User: The target is a DUF7079 family protein from Caballeronia: MGSPIKDEDREILWEYLSEFFTSFPVELLTKGLQIAARYPLGEVEELFFDEIAPACSFNLTITTPALEEGFDREWIIEKIRQGMTYKKKSRPSLAIRRLYYRCIAGGVWKEVESAIRRQRQANEES

The starting design is a 68-residue minibinder: SLFDRFEERLRRYYRESGRFPEELERKFQEFLAILREVKPDISEADLREFADDVFDTLLSAYEDFRAQ

Co-folded model of the target and the binder:
């Protein structure tokens, strides 16, 4: 396991990466992508599937119309905080949970990963 | 079977939330296929604990979001 994501950066990642479950313009997510680009991709991926996807996956099942303005910031941060009790689950249950969200939200992660890689390339070119 | 009961509970939840998109059904079926292969011995208690967690999380987020 690499270095843990700092607490102050974790909430920024929650705020900005959660918007990939919405229709919010990716062009407005640069702050979060810049933070994500500073961490190993695997650490961001783990945070995404363990912490973000569980709170946001409801928007994959019930959204009509598209959520063009994104999530309310304070609301989504609190929803993710509420879900952080998952660490109290049994080890087999946690493994099932991770598999479930990788299946349901894997497509969203591919968009996030692609955006982070573009941000890394832009950082190297500036 | 244990997997059949779990599947029915998840399908019921998706139907009751007012949505059951075909793309999500395929992802759900992929999940069940992988789970059956990787964890054929999974206990009913562990599967129920996971299912309860998923339903509690999804329902809570939906109810709070709807109330906004």
């Amino acid at each position: 396991m690499g270095s843990p994501i700092k607490d102050e950066d974790r909430e920024i990642l929650w705020e900005y990466l959660s918007e990939f479950f919405t229709s919010f313009p990716v062009e407005l997510l640069t702050k979060g992508l810049q933070i994500a680009a500073r961490y190993p991709l695997g650490e961001v991926e783990e945070l995404f599937f363990d912490e973000i996807a569980p709170a946001c996956s409801f928007n994959l099942t019930i959204t009509t119309p598209a959520l063009e303005e994104g999530f309310d910031r304070e609301w989504i941060i609190e929803k993710i905080r509420q879900g952080m009790t998952y660490k109290k689950k049994s080890r087999p249950s946690l493994a099932i949970r991770r598999l479930y969200y990788r299946c349901i939200a894997g497509g969203v992660w591919k968009e996030v990963e692609s955006a982070i890689r573009r941000q890394r390339q832009a950082n190297e070119e500036s | 079977s244990l997997f059949d009961r779990f599947e029915e509970r998840l399908r019921r939840y998706y139907r009751e939330s007012g949505r059951f998109p075909e793309e999500l059904e395929r992802k759900f079926q992929e999940f069940l296929a992988i789970l059956r292969e990787v964890k054929p011995d999974i206990s009913e208690a562990d599967l129920r604990e996971f299912a309860d967690d998923v339903f509690d999380t999804l329902l809570s987020a939906y109810e709070d979001f709807r109330a906004q």

How does it sit on the target?

Model: All structures and binding outcomes here are computed, not measured. The binder has three helices. Helix 2 lays F31, I34 and L35 against a largely hydrophobic target patch of I96, L99, Y100 and C103. Helix 3 sets F50 against the target's I96, R97 and Y100, then runs on toward its F58 and W75. From helix 1, Y14 hydrogen-bonds to target Y100.

User: Binder D53, in helix 3, touches target K89 and forms a salt bridge with R97. Would you expect D53L to help engagement?

Model: No, it should hinder engagement. Leucine still meets target K89 but cannot pair with R97, and losing that charge pairing probably explains the drop.

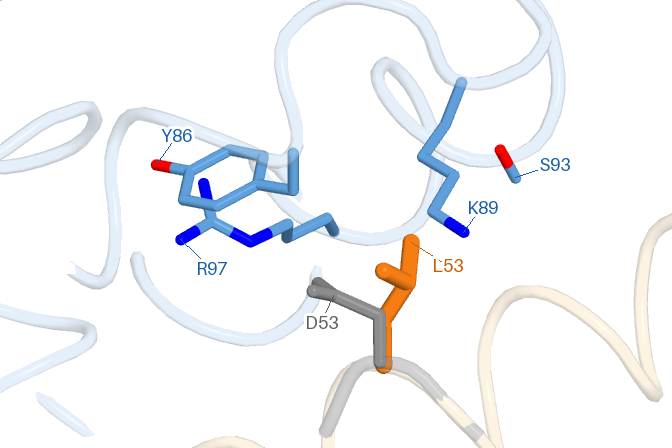
D53L with target Y86, K89, S93 and R97, showing the old side chain in gray, the new in orange and target residues in blue. These views use one predicted model apiece and draw its polar contacts as dashes; only those that persist from model to model count as bonds in the text.

User: Binder L35, in helix 2, rests against target I96 and L99. Does L35I gain or lose affinity?

Model: It is predicted to lose a great deal, and the binder cannot be placed reliably. Isoleucine branches closer to the backbone, which may suit this helical site poorly.

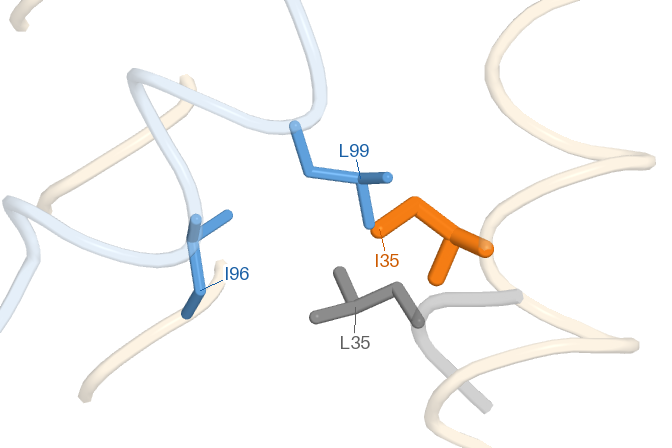
L35I with target I96 and L99.

User: Binder F31 contacts target I96, L99, Y100 and C103. Is F31H favourable or unfavourable?

Model: Unfavourable, by prediction. The binder shifts, with histidine touching target T61, Y100 and I104 and hydrogen-bonding to Y100. That bond apparently cannot replace phenylalanine's coverage of the hydrophobic patch.

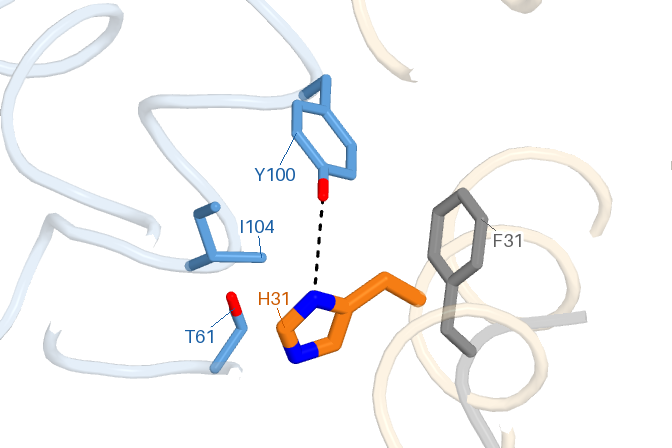
F31H with target T61, Y100 and I104, the old binder overlaid on the new pose.

User: Back at binder L35, beside target I96 and L99, is L35F beneficial, detrimental or neutral?

Model: Strongly detrimental in the model, with no trustworthy bound arrangement. Since isoleucine also fares badly, leucine's shape seems to matter beyond its hydrophobicity. The starting design remains the current lead.

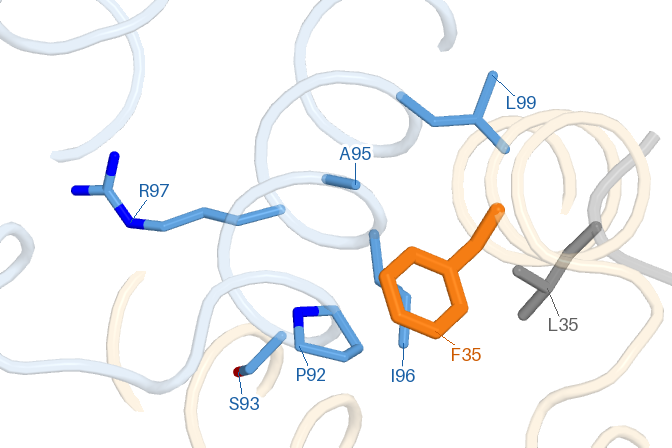
L35F overlaid on the earlier pose, with target P92, S93, A95, I96, R97 and L99.

User: Binder K39, in the loop after helix 2, has no stable target contact. Should K39F help engagement?

Model: Yes, it should help, and this variant becomes the current lead. Phenylalanine reaches target A95 and I96, although binder L35 lets go of target L99. The ring probably extends hydrophobic coverage of the patch.

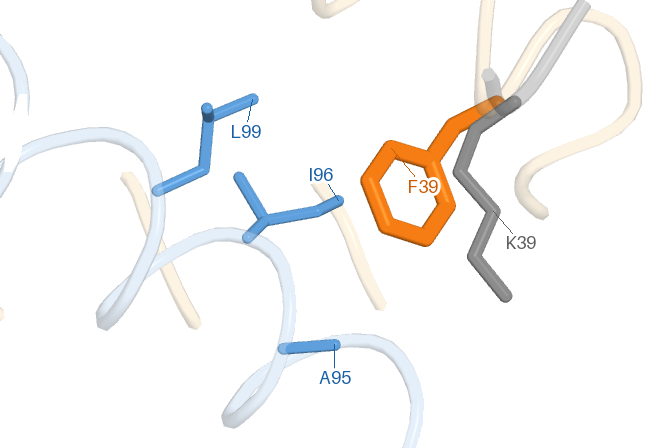
K39F with target A95, I96 and L99.

User: Binder L24, in helix 2, touches target T61 and I104. Does L24I gain or lose affinity against the current lead?

Model: Neither; predicted affinity is about the same, so the mutation is not kept. Isoleucine retains target T61 and exchanges I104 for L60, apparently an even trade.

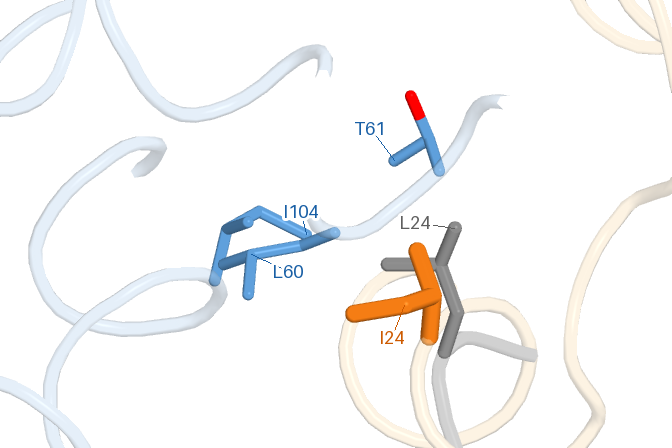
L24I with target L60, T61 and I104.

User: In the current lead, binder F65 in helix 3 lies against target I62 and T64. Is F65G favourable or unfavourable?

Model: It is predicted to be unfavourable. Glycine holds no lasting contact, and the binder moves, separating its L24 and K27 from target I104 and its F31 from target I96. Removing the ring likely costs packing, and glycine may also loosen the helix.

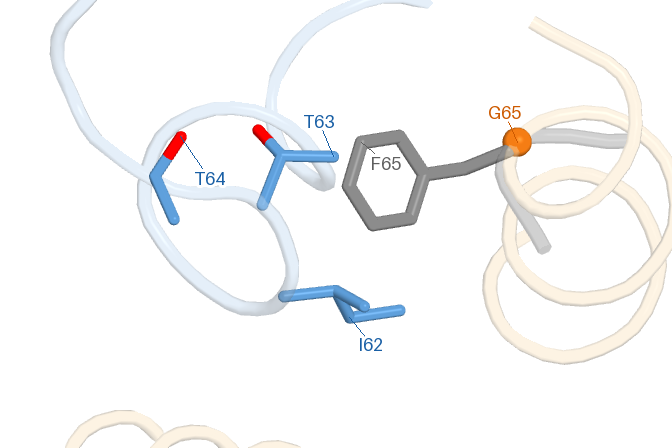
F65G with target I62, T63 and T64.

User: Its neighbour R66 makes no consistent contact with the target. Which label fits R66Y: beneficial, detrimental or neutral?

Model: Beneficial, by prediction, so it joins K39F in the current lead. Tyrosine settles against target F58 and I62, while binder F6 gains target Y100 and binder A61 gains target W75. An aromatic ring plausibly suits this nonpolar surface better than a charged arginine.

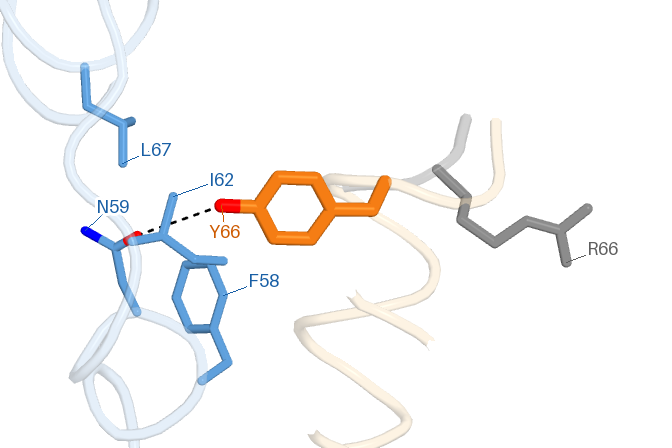
R66Y with target F58, N59, I62 and L67.

User: Binder I42, in the loop before helix 3, touches target I96. Would you expect I42V to help?

Model: Yes, it should help, and it is carried forward with K39F and R66Y. Valine still touches target I96, but the binder repositions. In helix 1, its L2 gains target L99 and its F3 gains target L99 and R102. Meanwhile, binder R19 and P21 leave target T61, and binder L24 leaves target I104. The local contact does not explain the gain; perhaps the smaller side chain allows this new seating.

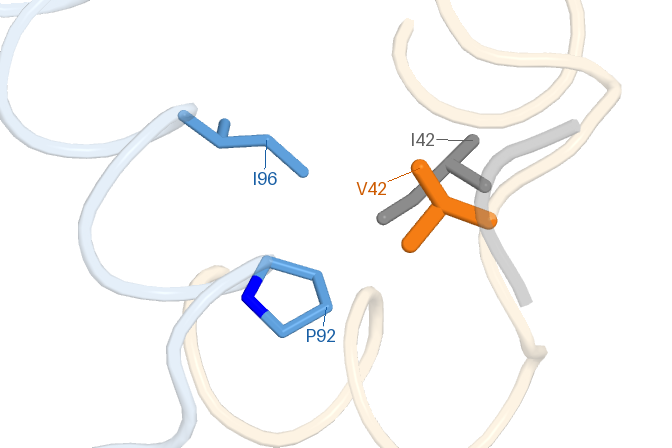
I42V with target P92 and I96.

User: Binder F50, in helix 3, sits against target I96, R97 and Y100. Does F50L gain or lose affinity?

Model: It loses predicted affinity heavily. Leucine touches target P92, I96 and Y100 in an altered pose. New contacts appear elsewhere, but binder L2 and F3 lose their hold on target L99, and F3 also leaves target R102. The larger ring may be needed to set the binder's orientation.

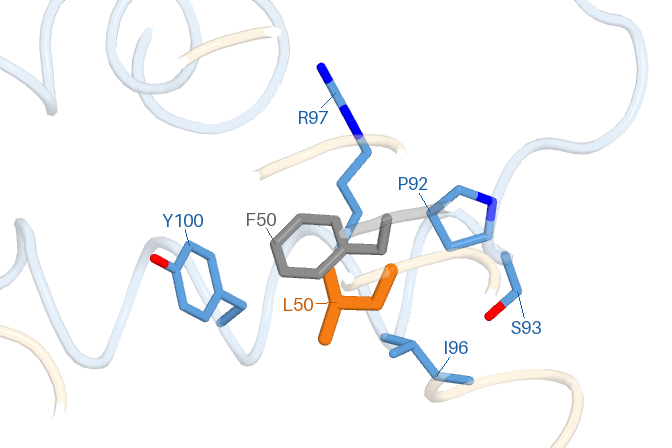
F50L with target P92, S93, I96, R97 and Y100.

User: Binder S17, in helix 1, has no regular partner on the target. Is S17D favourable or unfavourable?

Model: Neither; it looks neutral in the prediction, and the current lead stands. Aspartate only grazes target I62, so the position is probably too peripheral to matter much.

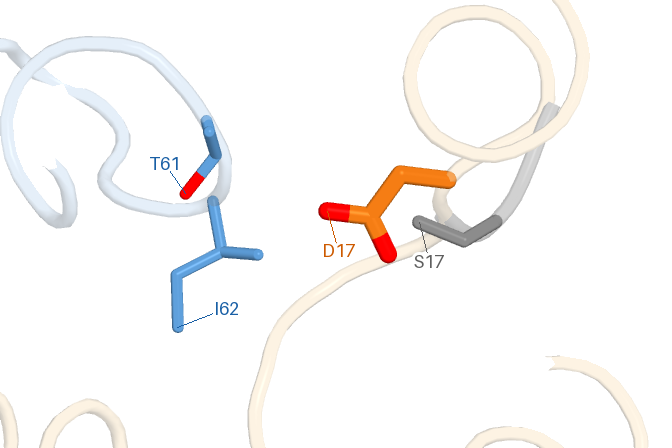
S17D with target T61 and I62.

User: F50R replaces the binder ring that meets target I96, R97 and Y100. Is it beneficial, detrimental or neutral?

Model: Severely detrimental, as modelled. No dependable pose emerges, so there are no contacts to interpret. A positive charge would plausibly be costly beside the target's hydrophobic I96 and positive R97.

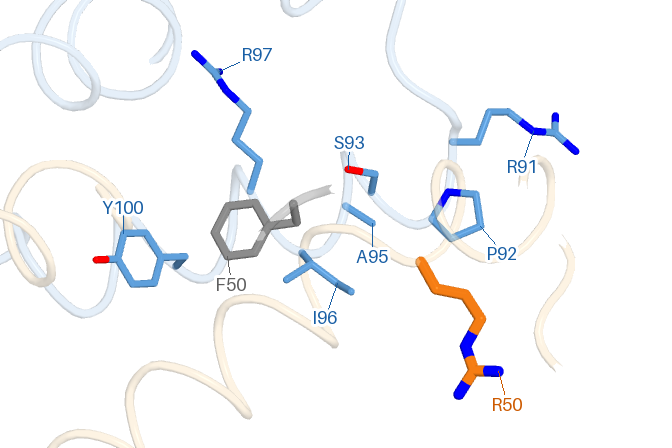
F50R overlaid on the earlier pose, with target residues including I96, R97 and Y100.

User: Binder L10, in helix 1, now contacts target Y100, C103 and I104. Should L10M help engagement?

Model: No, predicted engagement seems unaffected, and leucine stays. Methionine keeps only target Y100, which suggests that the other contacts made from this position are not decisive.

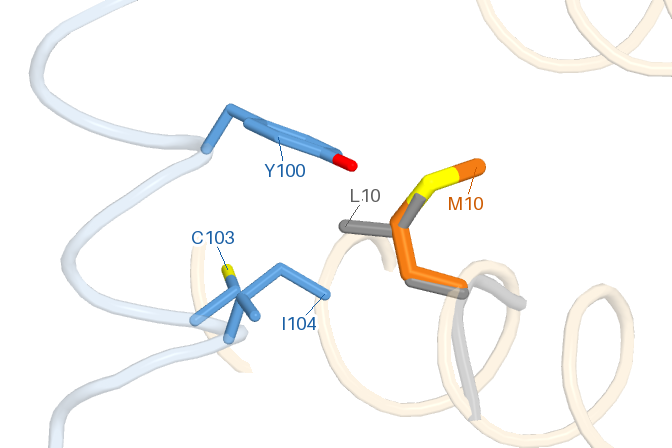
L10M with target Y100, C103 and I104.

User: In the current lead, binder D53 forms its salt bridge with target K89. Does D53E gain or lose affinity?

Model: Neither; computed affinity is conserved, and aspartate stays. The longer glutamate bridges to both K89 and R97 on the target without a clear benefit. Taken with D53L, this suggests that negative charge matters more here than reach.

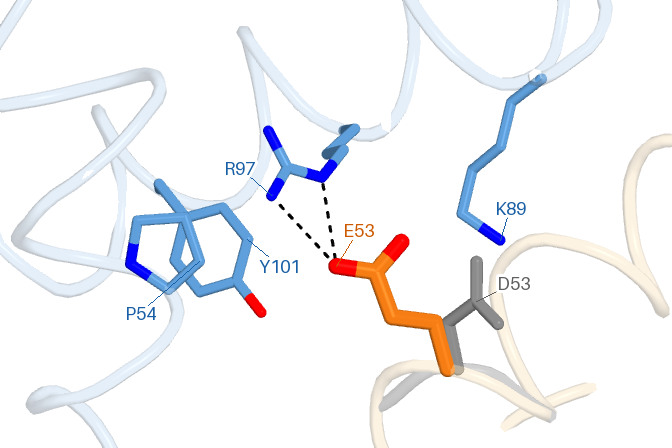
D53E with target P54, K89, R97 and Y101.

User: What about glutamine at binder F50, again facing target I96, R97 and Y100? Is F50Q favourable or unfavourable?

Model: Very unfavourable in the prediction. Glutamine touches target S93, I96 and R97 but misses Y100. The binder shifts, gaining helix 2 contacts while shedding those of its L2 and F3. With leucine, arginine and glutamine all far behind, this site appears to need phenylalanine's broad hydrophobic ring.

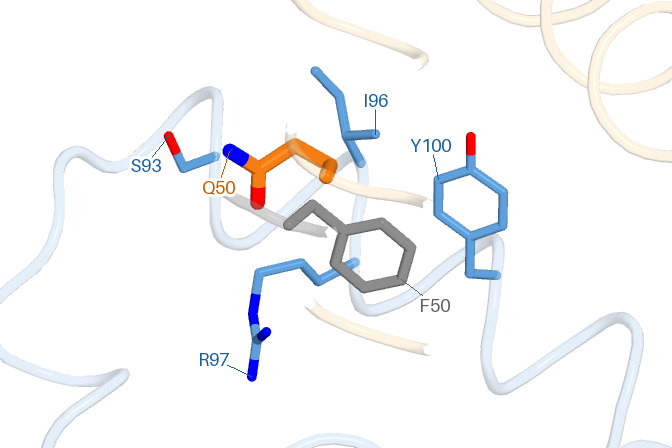
F50Q with target S93, I96, R97 and Y100.

User: Binder F20, in the loop after helix 1, leans on target I62. Would you label F20Y beneficial, detrimental or neutral?

Model: Neutral, as modelled, so it is not adopted. Tyrosine keeps the contact with target I62, and its added hydroxyl seems to contribute little.

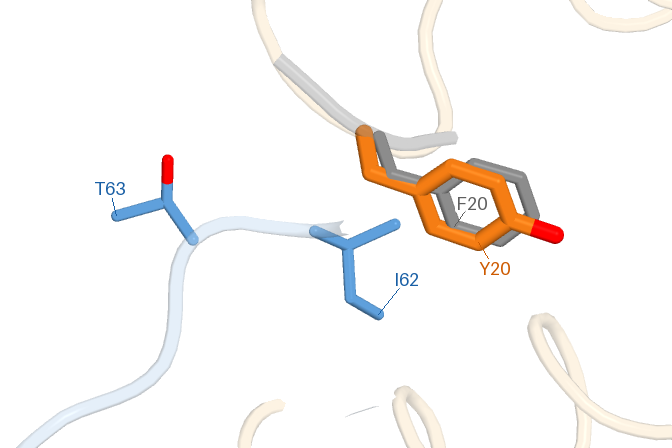
F20Y with target I62 and T63.

User: Binder F3, in helix 1, touches target L99, R102 and C103. Would you expect F3Q to help?

Model: No, engagement should be about the same, and the current lead is unchanged. Glutamine keeps only target L99, while binder D53 gains a salt bridge with target R97. That may offset the lost packing, or the ring may simply be dispensable.

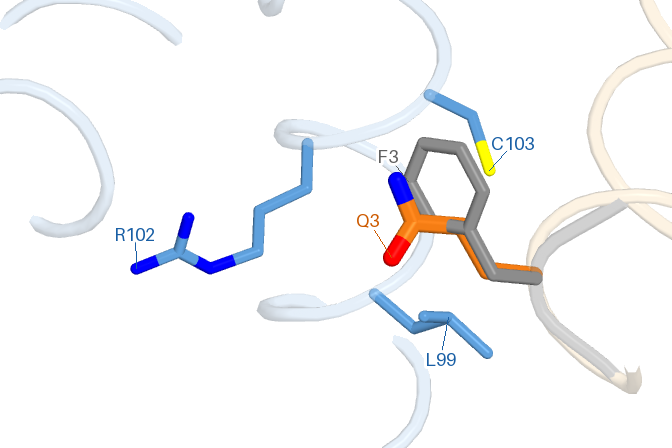
F3Q with target L99, R102 and C103.

User: The binder's loop residue F39 now rests on target I96 and L99. Does F39W gain or lose affinity?

Model: It is expected to lose a large amount. Tryptophan contacts target A95 and I96, and the binder moves, picking up other contacts but pulling its L2 and F3 off target L99. Phenylalanine improves on lysine here, yet the bulkier tryptophan is probably too large for the same seating.

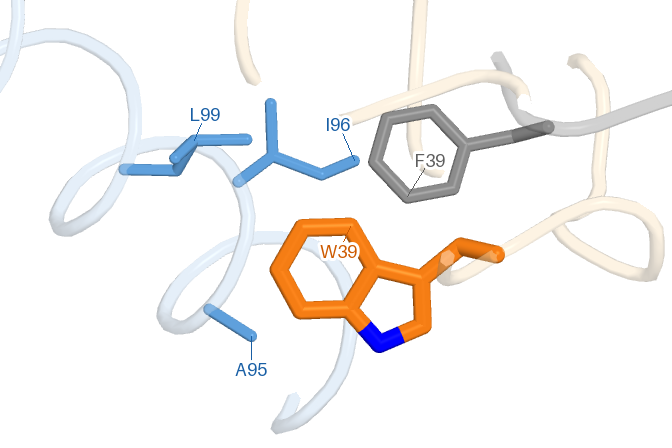
F39W with target A95, I96 and L99, the old binder overlaid on the new pose.

User: Which design is best overall?

Model: The variant carrying K39F, I42V and R66Y, which is predicted to bind far better than the start and has a confidently modelled interface.

Its sequence is: SLFDRFEERLRRYYRESGRFPEELERKFQEFLAILREVFPDVSEADLREFADDVFDTLLSAYEDFYAQ

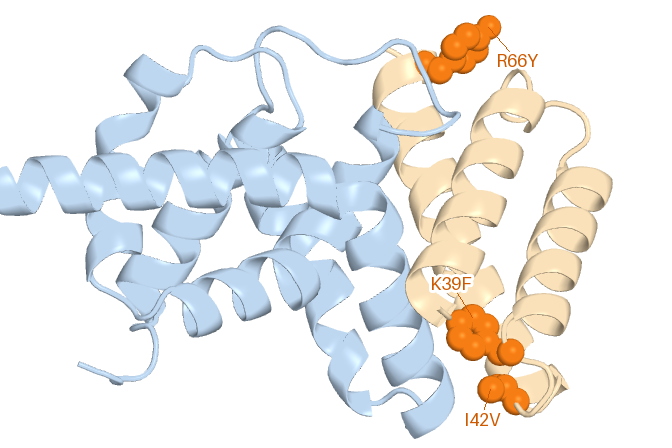
The final complex, with the target pale blue, the binder pale orange and side chains that differ from the start as orange spheres.

User: What does this target want from a binder?

Model: The predictions favour well-fitted hydrophobic coverage of the target's I96, L99 and Y100. On the binder, that means phenylalanine at 50 and 39 and the small valine at 42, with helix 1 lying alongside. They also favour an acidic residue at binder position 53, facing target K89 and R97, and aromatics at binder positions 65 and 66, near target F58. Y66 has no steady contact in the final model, however, so its role there is uncertain.

Binder positions 3, 10, 17, 20 and 24 tolerate the mutations tried, without predicted gain. The changes to avoid are a smaller or polar residue at 50, tryptophan at 39, histidine at 31, glycine at 65, loss of the charge at 53, and isoleucine or phenylalanine at 35. Around the target's I96, the predictions favour the right size and shape over hydrophobicity alone.